# Redesigning a minibinder against a pyridoxamine 5'-phosphate oxidase

Our target was pyridoxamine 5'-phosphate oxidase from Flavisolibacter.

Target sequence: MIGHLTETECKGFLKKEIVGRIGCSVNDETYVVPVNYLFDGNNIIAHSQEGKKIEMMRLNPKVCFEADDMKTLKNWRSVIAWGTYKEITDDTEKWDTLHNFVNRMMHFKFSETALPPEIMPQRMHPRSGKLKTVVFKIIIDKLTGRYEIEDE

Starting binder: QEERERTILAFKIALSIFEDLLKDEEEYLEENKDDDEDIEEDEEFFEELKESYKQLKKQMKKFKKKQ

Predicted structure:
């Protein structure tokens, strides 16, 4: 059976996955690369080193994002998000975002039974605006999802 | 299984963030050693990051050993 995911199902899927792909373009050049991400309920949050995709998204912030869980050829889900690249440049927001990213990765996997120790330093990075690491959002305008489930 | 594989990937992602931060901080300290007004605070921050990275690696090793 092949069908479409509801918006709620798309958001639930994005919350569970941690790897996807960003598609970006500038003047007929298209580029697709994998990215580690976090879905916060409204936006795709990611980090990256400087490079081609960051340069392209700064020039044209209209992007798409895709995540999937291809289990078999007849058992899969795929979500596409269309949105706008927005770079986080405020030092406090940038650090808070990285802090939350790391903590979410750790706390989500250890669940309710045990809390891991605090891993990342709590204080703001003294000079976050000088980091080469880029932190950004994709502000989602549209979500679509499709699935196939093998019959019984 | 699949949840276990995703957990290992989450560890690797968190480790990669620390690796990037450590590289940036180390380069900053080397380049600004004599000009950094907050050198003691920045060195302390770097040591905190290194300790966090070490602890995270240890936790990943323990998780992998559990199967």
């Amino acid at each position: 059976m092949i069908g479409h995911l509801t918006e709620t199902e798309c958001k639930g899927f994005l919350k569970k996955e941690i790897v996807g792909r960003i598609g970006c373009s500038v003047n007929d050049e298209t580029y697709v690369v994998p990215v580690n991400y976090l879905f916060d309920g409204n936006n795709i949050i990611a980090h990256s080193q400087e490079g081609k995709k960051i340069e392209m998204m700064r020039l044209n912030p209209k992007v798409c994002f895709e995540a999937d869980d291809m289990k078999t050829l007849k058992n899969w889900r795929s979500v596409i998000a269309w949105g706008t690249y927005k770079e986080i440049t405020d030092d406090t927001e940038k650090w808070d975002t990285l802090h939350n990213f790391v903590n979410r990765m750790m706390h989500f996997k250890f669940s309710e039974t045990a809390l891991p120790p605090e891993i990342m330093p709590q204080r703001m990075h003294p000079r976050s605006g000088k980091l080469k690491t880029v932190v950004f959002k994709i502000i989602i305008d549209k979500l679509t999802g499709r699935y196939e489930i093998e019959d019984e | 299984q699949e949840e276990r594989e995703r957990t290992i990937l989450a560890f690797k992602i968190a480790l990669s963030i620390f690796e990037d931060l450590l590289k940036d901080e180390e380069e900053y300290l080397e380049e600004n050693k004599d000009d950094d007004e907050d050198i003691e605070e920045d060195e302390e921050f770097f040591e905190e990051l290194k300790e966090s990275y070490k602890q995270l690696k240890k936790q990943m090793k323990k998780f992998k050993k559990k199967q």

Every structure and binding outcome here was computed, and none was measured.

## Alanine 10 to leucine, leucine 49 to glutamine

At first pass, this pair of binder mutations seemed to hurt predicted binding. In the first helix, Ala10 had touched the target's Met105 and Lys109; in the second, Leu49 had rested on target Pro121. Polar glutamine may have suited that proline poorly, but without a reliable pose we couldn't blame either mutation.

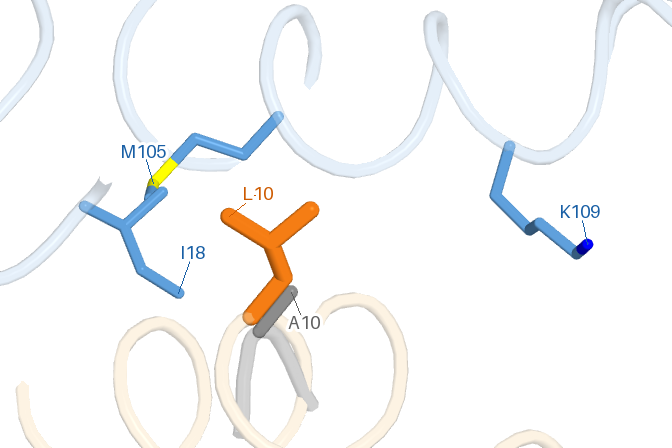
Alanine 10 to leucine near target Ile18, Met105 and Lys109, with the old side chain gray, the new orange and target residues blue. These views use one predicted model apiece and draw its polar contacts as dashes; the text goes by what most predictions agree on, which may be fewer bonds.

## Glutamate 25 to leucine, lysine 62 to glutamate

With these two in place, predicted binding rose, and this variant became the baseline. Leu25 gave up glutamate's hydrogen bond to target His125 and salt bridge to Arg127, while position 62 made no lasting contact either way. So the contacts didn't explain the gain.

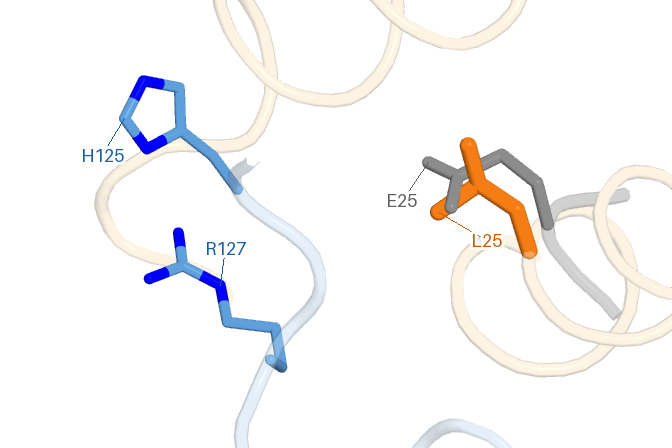
Glutamate 25 to leucine, with target His125 and Arg127.

## Alanine 14 to asparagine, isoleucine 17 to glutamate

Predicted binding under this pair was severely impaired, and no trustworthy pose emerged. Ile17 had nestled against the target's His47, Phe101 and Val102, while Ala14 grazed Val102 and Met106. Putting a charge and an amide on that largely greasy surface probably meant shedding water with little in return.

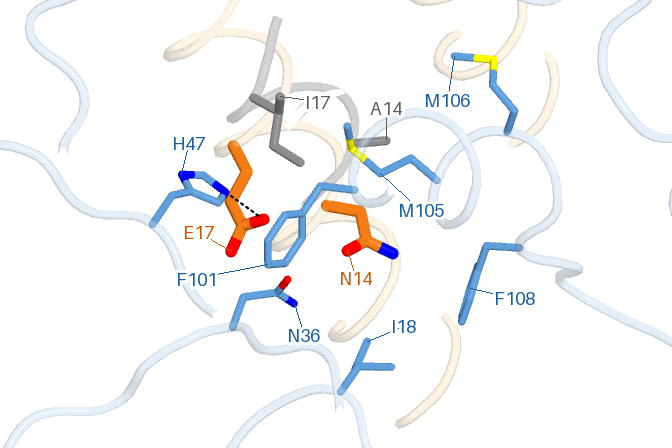
Isoleucine 17 to glutamate and alanine 14 to asparagine, near target His47, Phe101 and Met106.

## Threonine 7 to serine, leucine 9 to phenylalanine, phenylalanine 18 to methionine, leucine 49 to asparagine

Judged against the baseline, this variant had diminished predicted binding. Phe9 added a contact with target Val19, but Ser7 let go of target Lys109, Met18 lost Ile119 and Met120, and Asn49 left Pro121. Both variants with a polar residue at 49 had now fared worse, although neither isolated it.

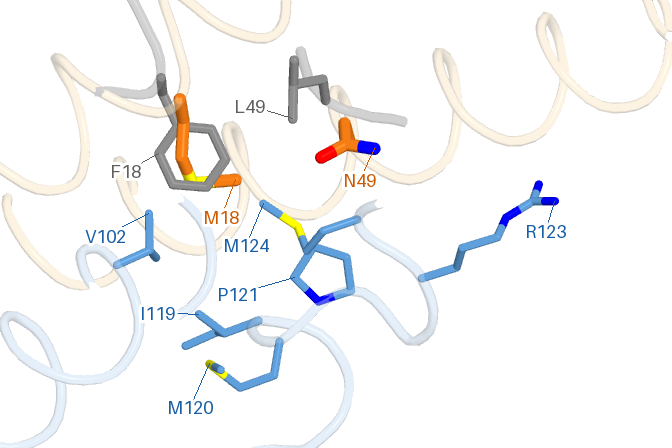
Phenylalanine 18 to methionine and leucine 49 to asparagine, near target Val102, Met120 and Pro121.

## Glutamine 55 to lysine

This mutation was expected to leave the complex about as stable as before. Gln55, on the second helix, had only brushed target Ile119, and lysine made no persistent contact, so there was apparently little to lose.

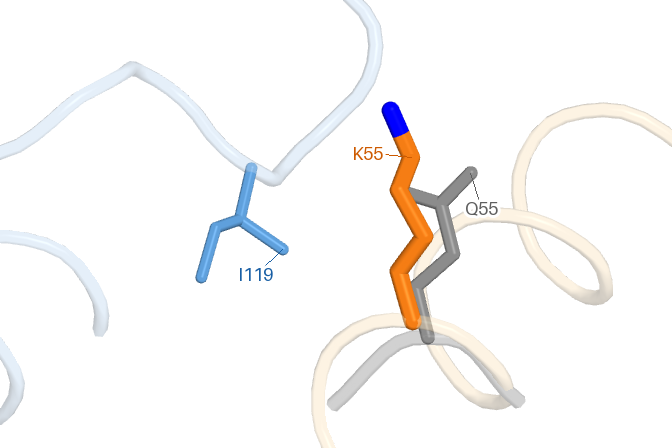
Glutamine 55 to lysine, beside target Ile119.

## Phenylalanine 45 to tyrosine, serine 52 to asparagine

On a quick look, these two seemed to hurt modelled binding. Yet Tyr45 kept the target's Trp95 and Pro121 and added Arg123 and Pro126, while Asn52 retained serine's hydrogen bond to the target's Ile119 backbone. The contacts offered no explanation.

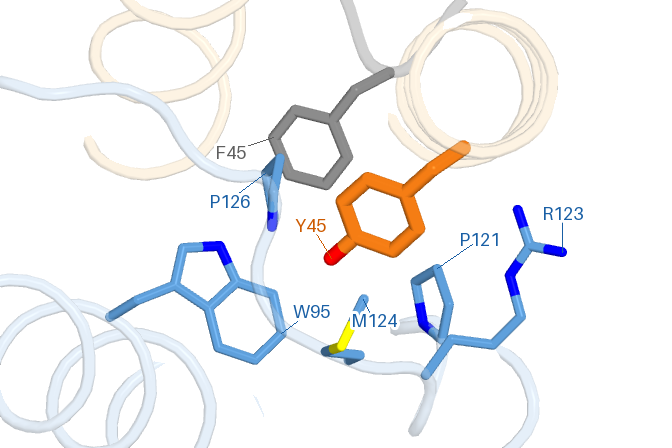
Phenylalanine 45 to tyrosine, among target Trp95, Pro121, Arg123 and Pro126.

## Glutamate 48 to aspartate, lysine 66 to serine

With both in place, predicted binding stayed roughly level. The shorter Asp48 lost the salt bridge to target Arg123, and Ser66 dropped a glancing contact with target Glu112. That bridge looked dispensable, though new packing elsewhere may have compensated.

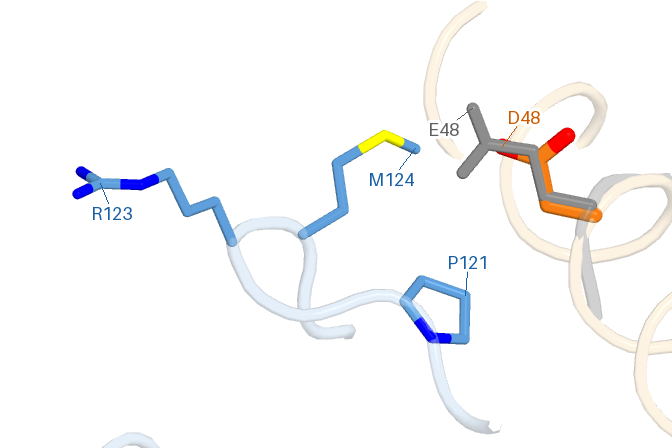
Glutamate 48 to aspartate, near target Pro121, Arg123 and Met124.

## Alanine 10 to arginine

Predicted binding under this single mutation was improved, giving us a new baseline. Alanine had touched just Met105 on the target. Arginine kept that, reached target Ile18, and hydrogen-bonded to the backbone of Arg104 and Met105. Those residues end a target helix, where free carbonyls welcome a positive hydrogen-bond donor. That plausibly explained the gain, and it was something the earlier leucine couldn't offer.

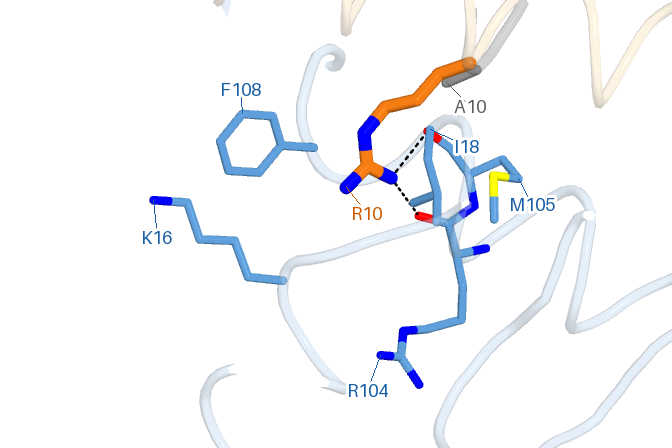
Alanine 10 to arginine, with target Ile18, Arg104, Met105 and Phe108.

## Leucine 21 to phenylalanine, tyrosine 28 to arginine, glutamine 59 to histidine, phenylalanine 63 to methionine

Against the baseline, these four brought far weaker predicted binding, with no dependable pose. Leu21 had sat against the target's Trp95, Leu98 and Leu131, whereas the other three had made little or no contact. A rigid ring may have crowded that site, or Arg28 may have been repelled by target Lys130, but we couldn't separate the causes.

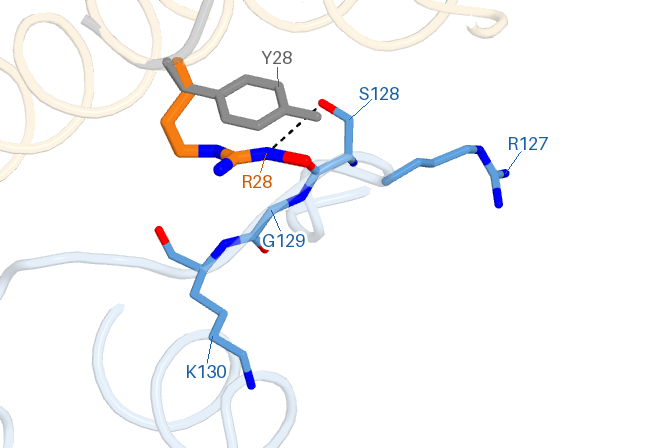
Tyrosine 28 to arginine, beside target Arg127 through Lys130.

## Glutamine 55 to histidine, lysine 66 to glutamine

This pair was expected to leave binding essentially unchanged. Neither second-helix position held on to the target before or after, consistent with their earlier tolerance of mutation.

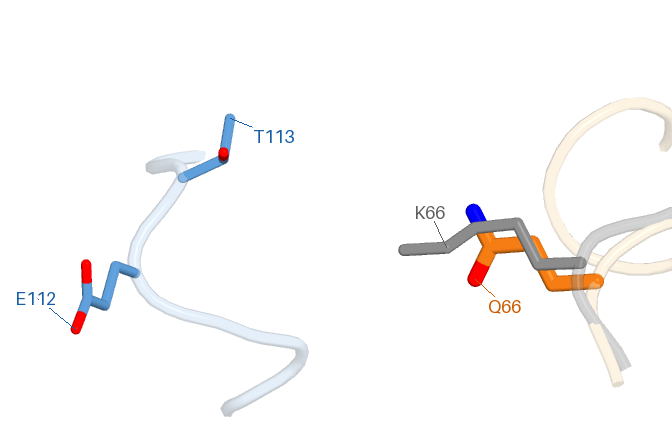
Lysine 66 to glutamine, with target Glu112 and Thr113.

## Phenylalanine 18 to valine, aspartate 42 to histidine

At a glance, this variant seemed neutral for predicted binding. Val18 kept target Val102 but lost Met120. His42 met target Pro126 and hydrogen-bonded to the Arg127 backbone, in a loop aspartate had only skimmed. Gain and loss may have cancelled, and we kept neither mutation.

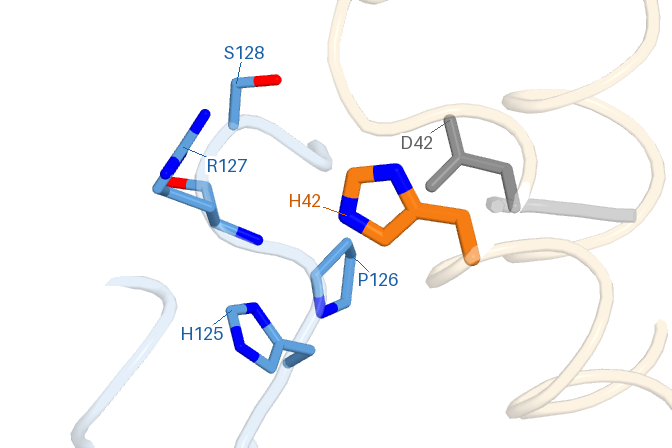
Aspartate 42 to histidine, along target His125 through Ser128.

## Phenylalanine 18 to valine, leucine 21 to methionine, glutamate 37 to proline, aspartate 42 to methionine

With these four in place, predicted binding rose sharply, and they all entered the baseline. Val18 held both of phenylalanine's target partners, Val102 and Met120. Met21 kept target Trp95 and Leu98 and traded Leu131 for Met120, while Met42 settled against target Pro126 and Ser128. The binder's Leu25 and Leu49 now reached Trp95 too.

Perhaps flexible methionines let the hydrophobic surfaces fit more closely. Pro37 stayed off the target but may have stiffened the binder's loop. No mutation could take the credit alone.

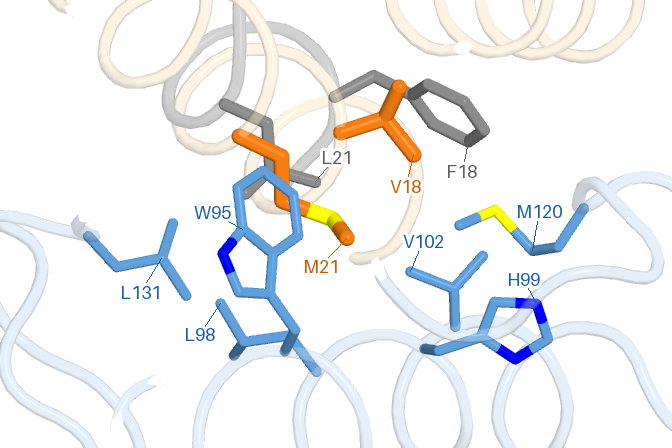
Leucine 21 to methionine and phenylalanine 18 to valine, near target Trp95, Leu98, Val102 and Met120.

## Arginine 6 to methionine, valine 18 to leucine

Modelled binding under this pair was impaired. On the first helix, Met6 exchanged a salt bridge with target Glu17 for packing against target Ile18, while the binder's Leu18 kept valine's partners. The missing bridge was the likelier culprit, although leucine's shape could also have mattered.

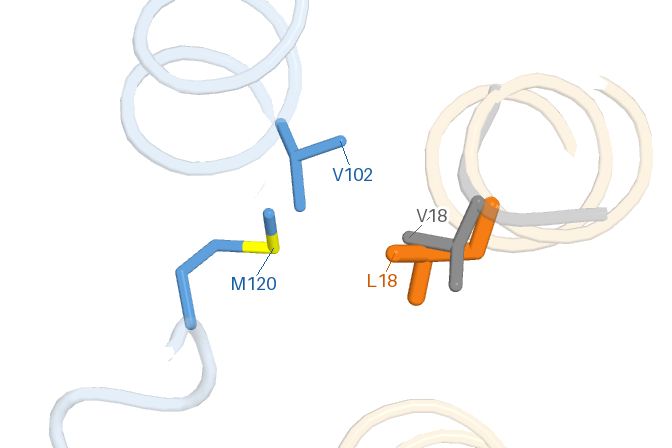
Valine 18 to leucine, with target Val102 and Met120.

## Glutamate 41 to aspartate

Compared with the baseline, this mutation diminished predicted binding. From the second helix, Glu41 had formed salt bridges with the target's Arg123 and Arg127. Aspartate, with the same charge but one carbon fewer, held neither. Here, it seemed, the charge needed enough reach.

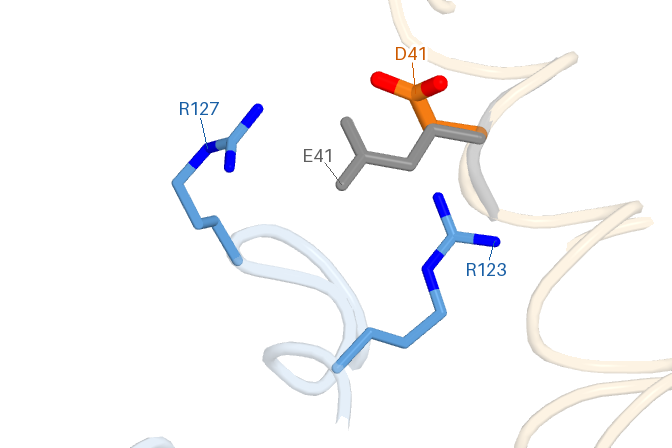
Glutamate 41 to aspartate, with target Arg123 and Arg127.

## Isoleucine 13 to valine, aspartate 24 to glutamine, glutamate 44 to histidine, glutamate 48 to isoleucine

This variant was expected to weaken the complex greatly. Asp24 had hydrogen-bonded to the target's backbone at Lys132 and Thr133, and to the Thr133 side chain; Gln24 lost all those bonds. Val13 lost target Ile18, and removing the two glutamates took negative charge away from target Arg123, breaking Glu48's salt bridge. Several losses probably added up.

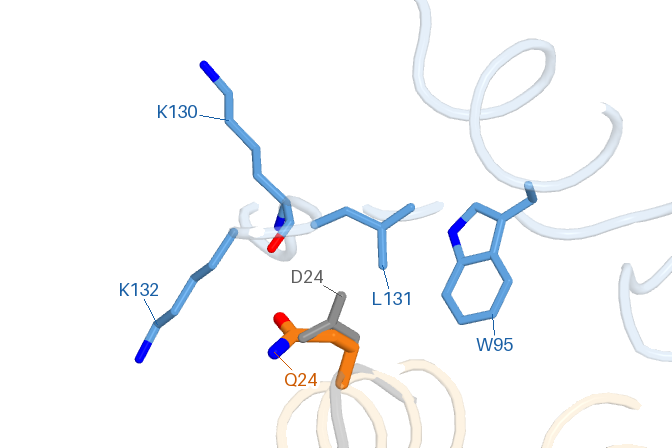
Aspartate 24 to glutamine near target Trp95, Leu131 and Lys132, with the old binder laid onto the new pose.

## Aspartate 24 to glycine

On inspection, this mutation seemed to hurt predicted binding. Glycine merely grazed target Lys130, giving up aspartate's hydrogen bonds and its packing against Leu131 and Lys132. Glycine can also loosen a helix, but since glutamine lost the same bonds, a short carboxylate appeared to suit this target loop.

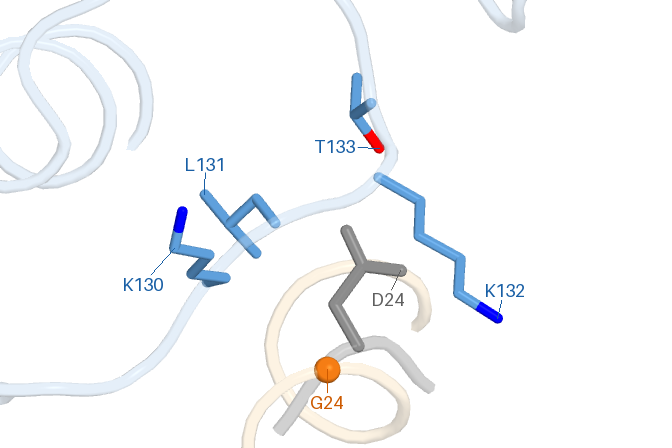
Aspartate 24 to glycine, beside target Lys130 through Thr133.

## The final design and what the predictions favored

The best design carried Arg10, Val18, Met21, Leu25, Pro37, Met42 and Glu62. It had a confidently modelled interface and far better predicted binding than the start.

Final binder: QEERERTILRFKIALSIVEDMLKDLEEYLEENKDDDPDIEEMEEFFEELKESYKQLKKQMKEFKKKQ

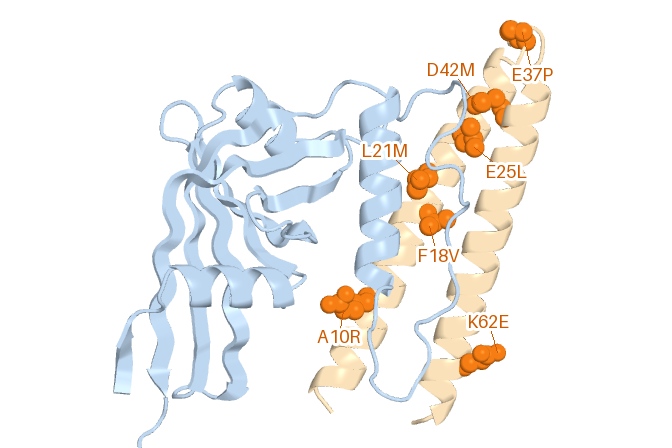
The final complex, with the target pale blue, the binder pale orange and the mutated side chains as orange spheres.

So what did this target want? The predictions favored a hydrophobic center, with the binder's Ile13, Ile17, Val18 and Met21 covering the target's Met105, Phe101, Val102, Leu98 and Met120. They also favored Phe45 and Leu49 against target Trp95 and Pro121, and Met42 on Pro126. That evidence came from combined mutations.

Single mutations gave the clearest support for three polar anchors: arginine at 10 for the target's backbone at Arg104 and Met105, aspartate at 24 for Lys132 and Thr133, and glutamate at 41 for Arg123 and Arg127. Arg6, paired with target Glu17, looked worth keeping too, while positions 55 and 66 were forgiving.

The predictions argued against shortening the acid at 41 or removing the one at 24 and, more tentatively, against polar side chains at 14, 17 or 49 and an aromatic ring at 21.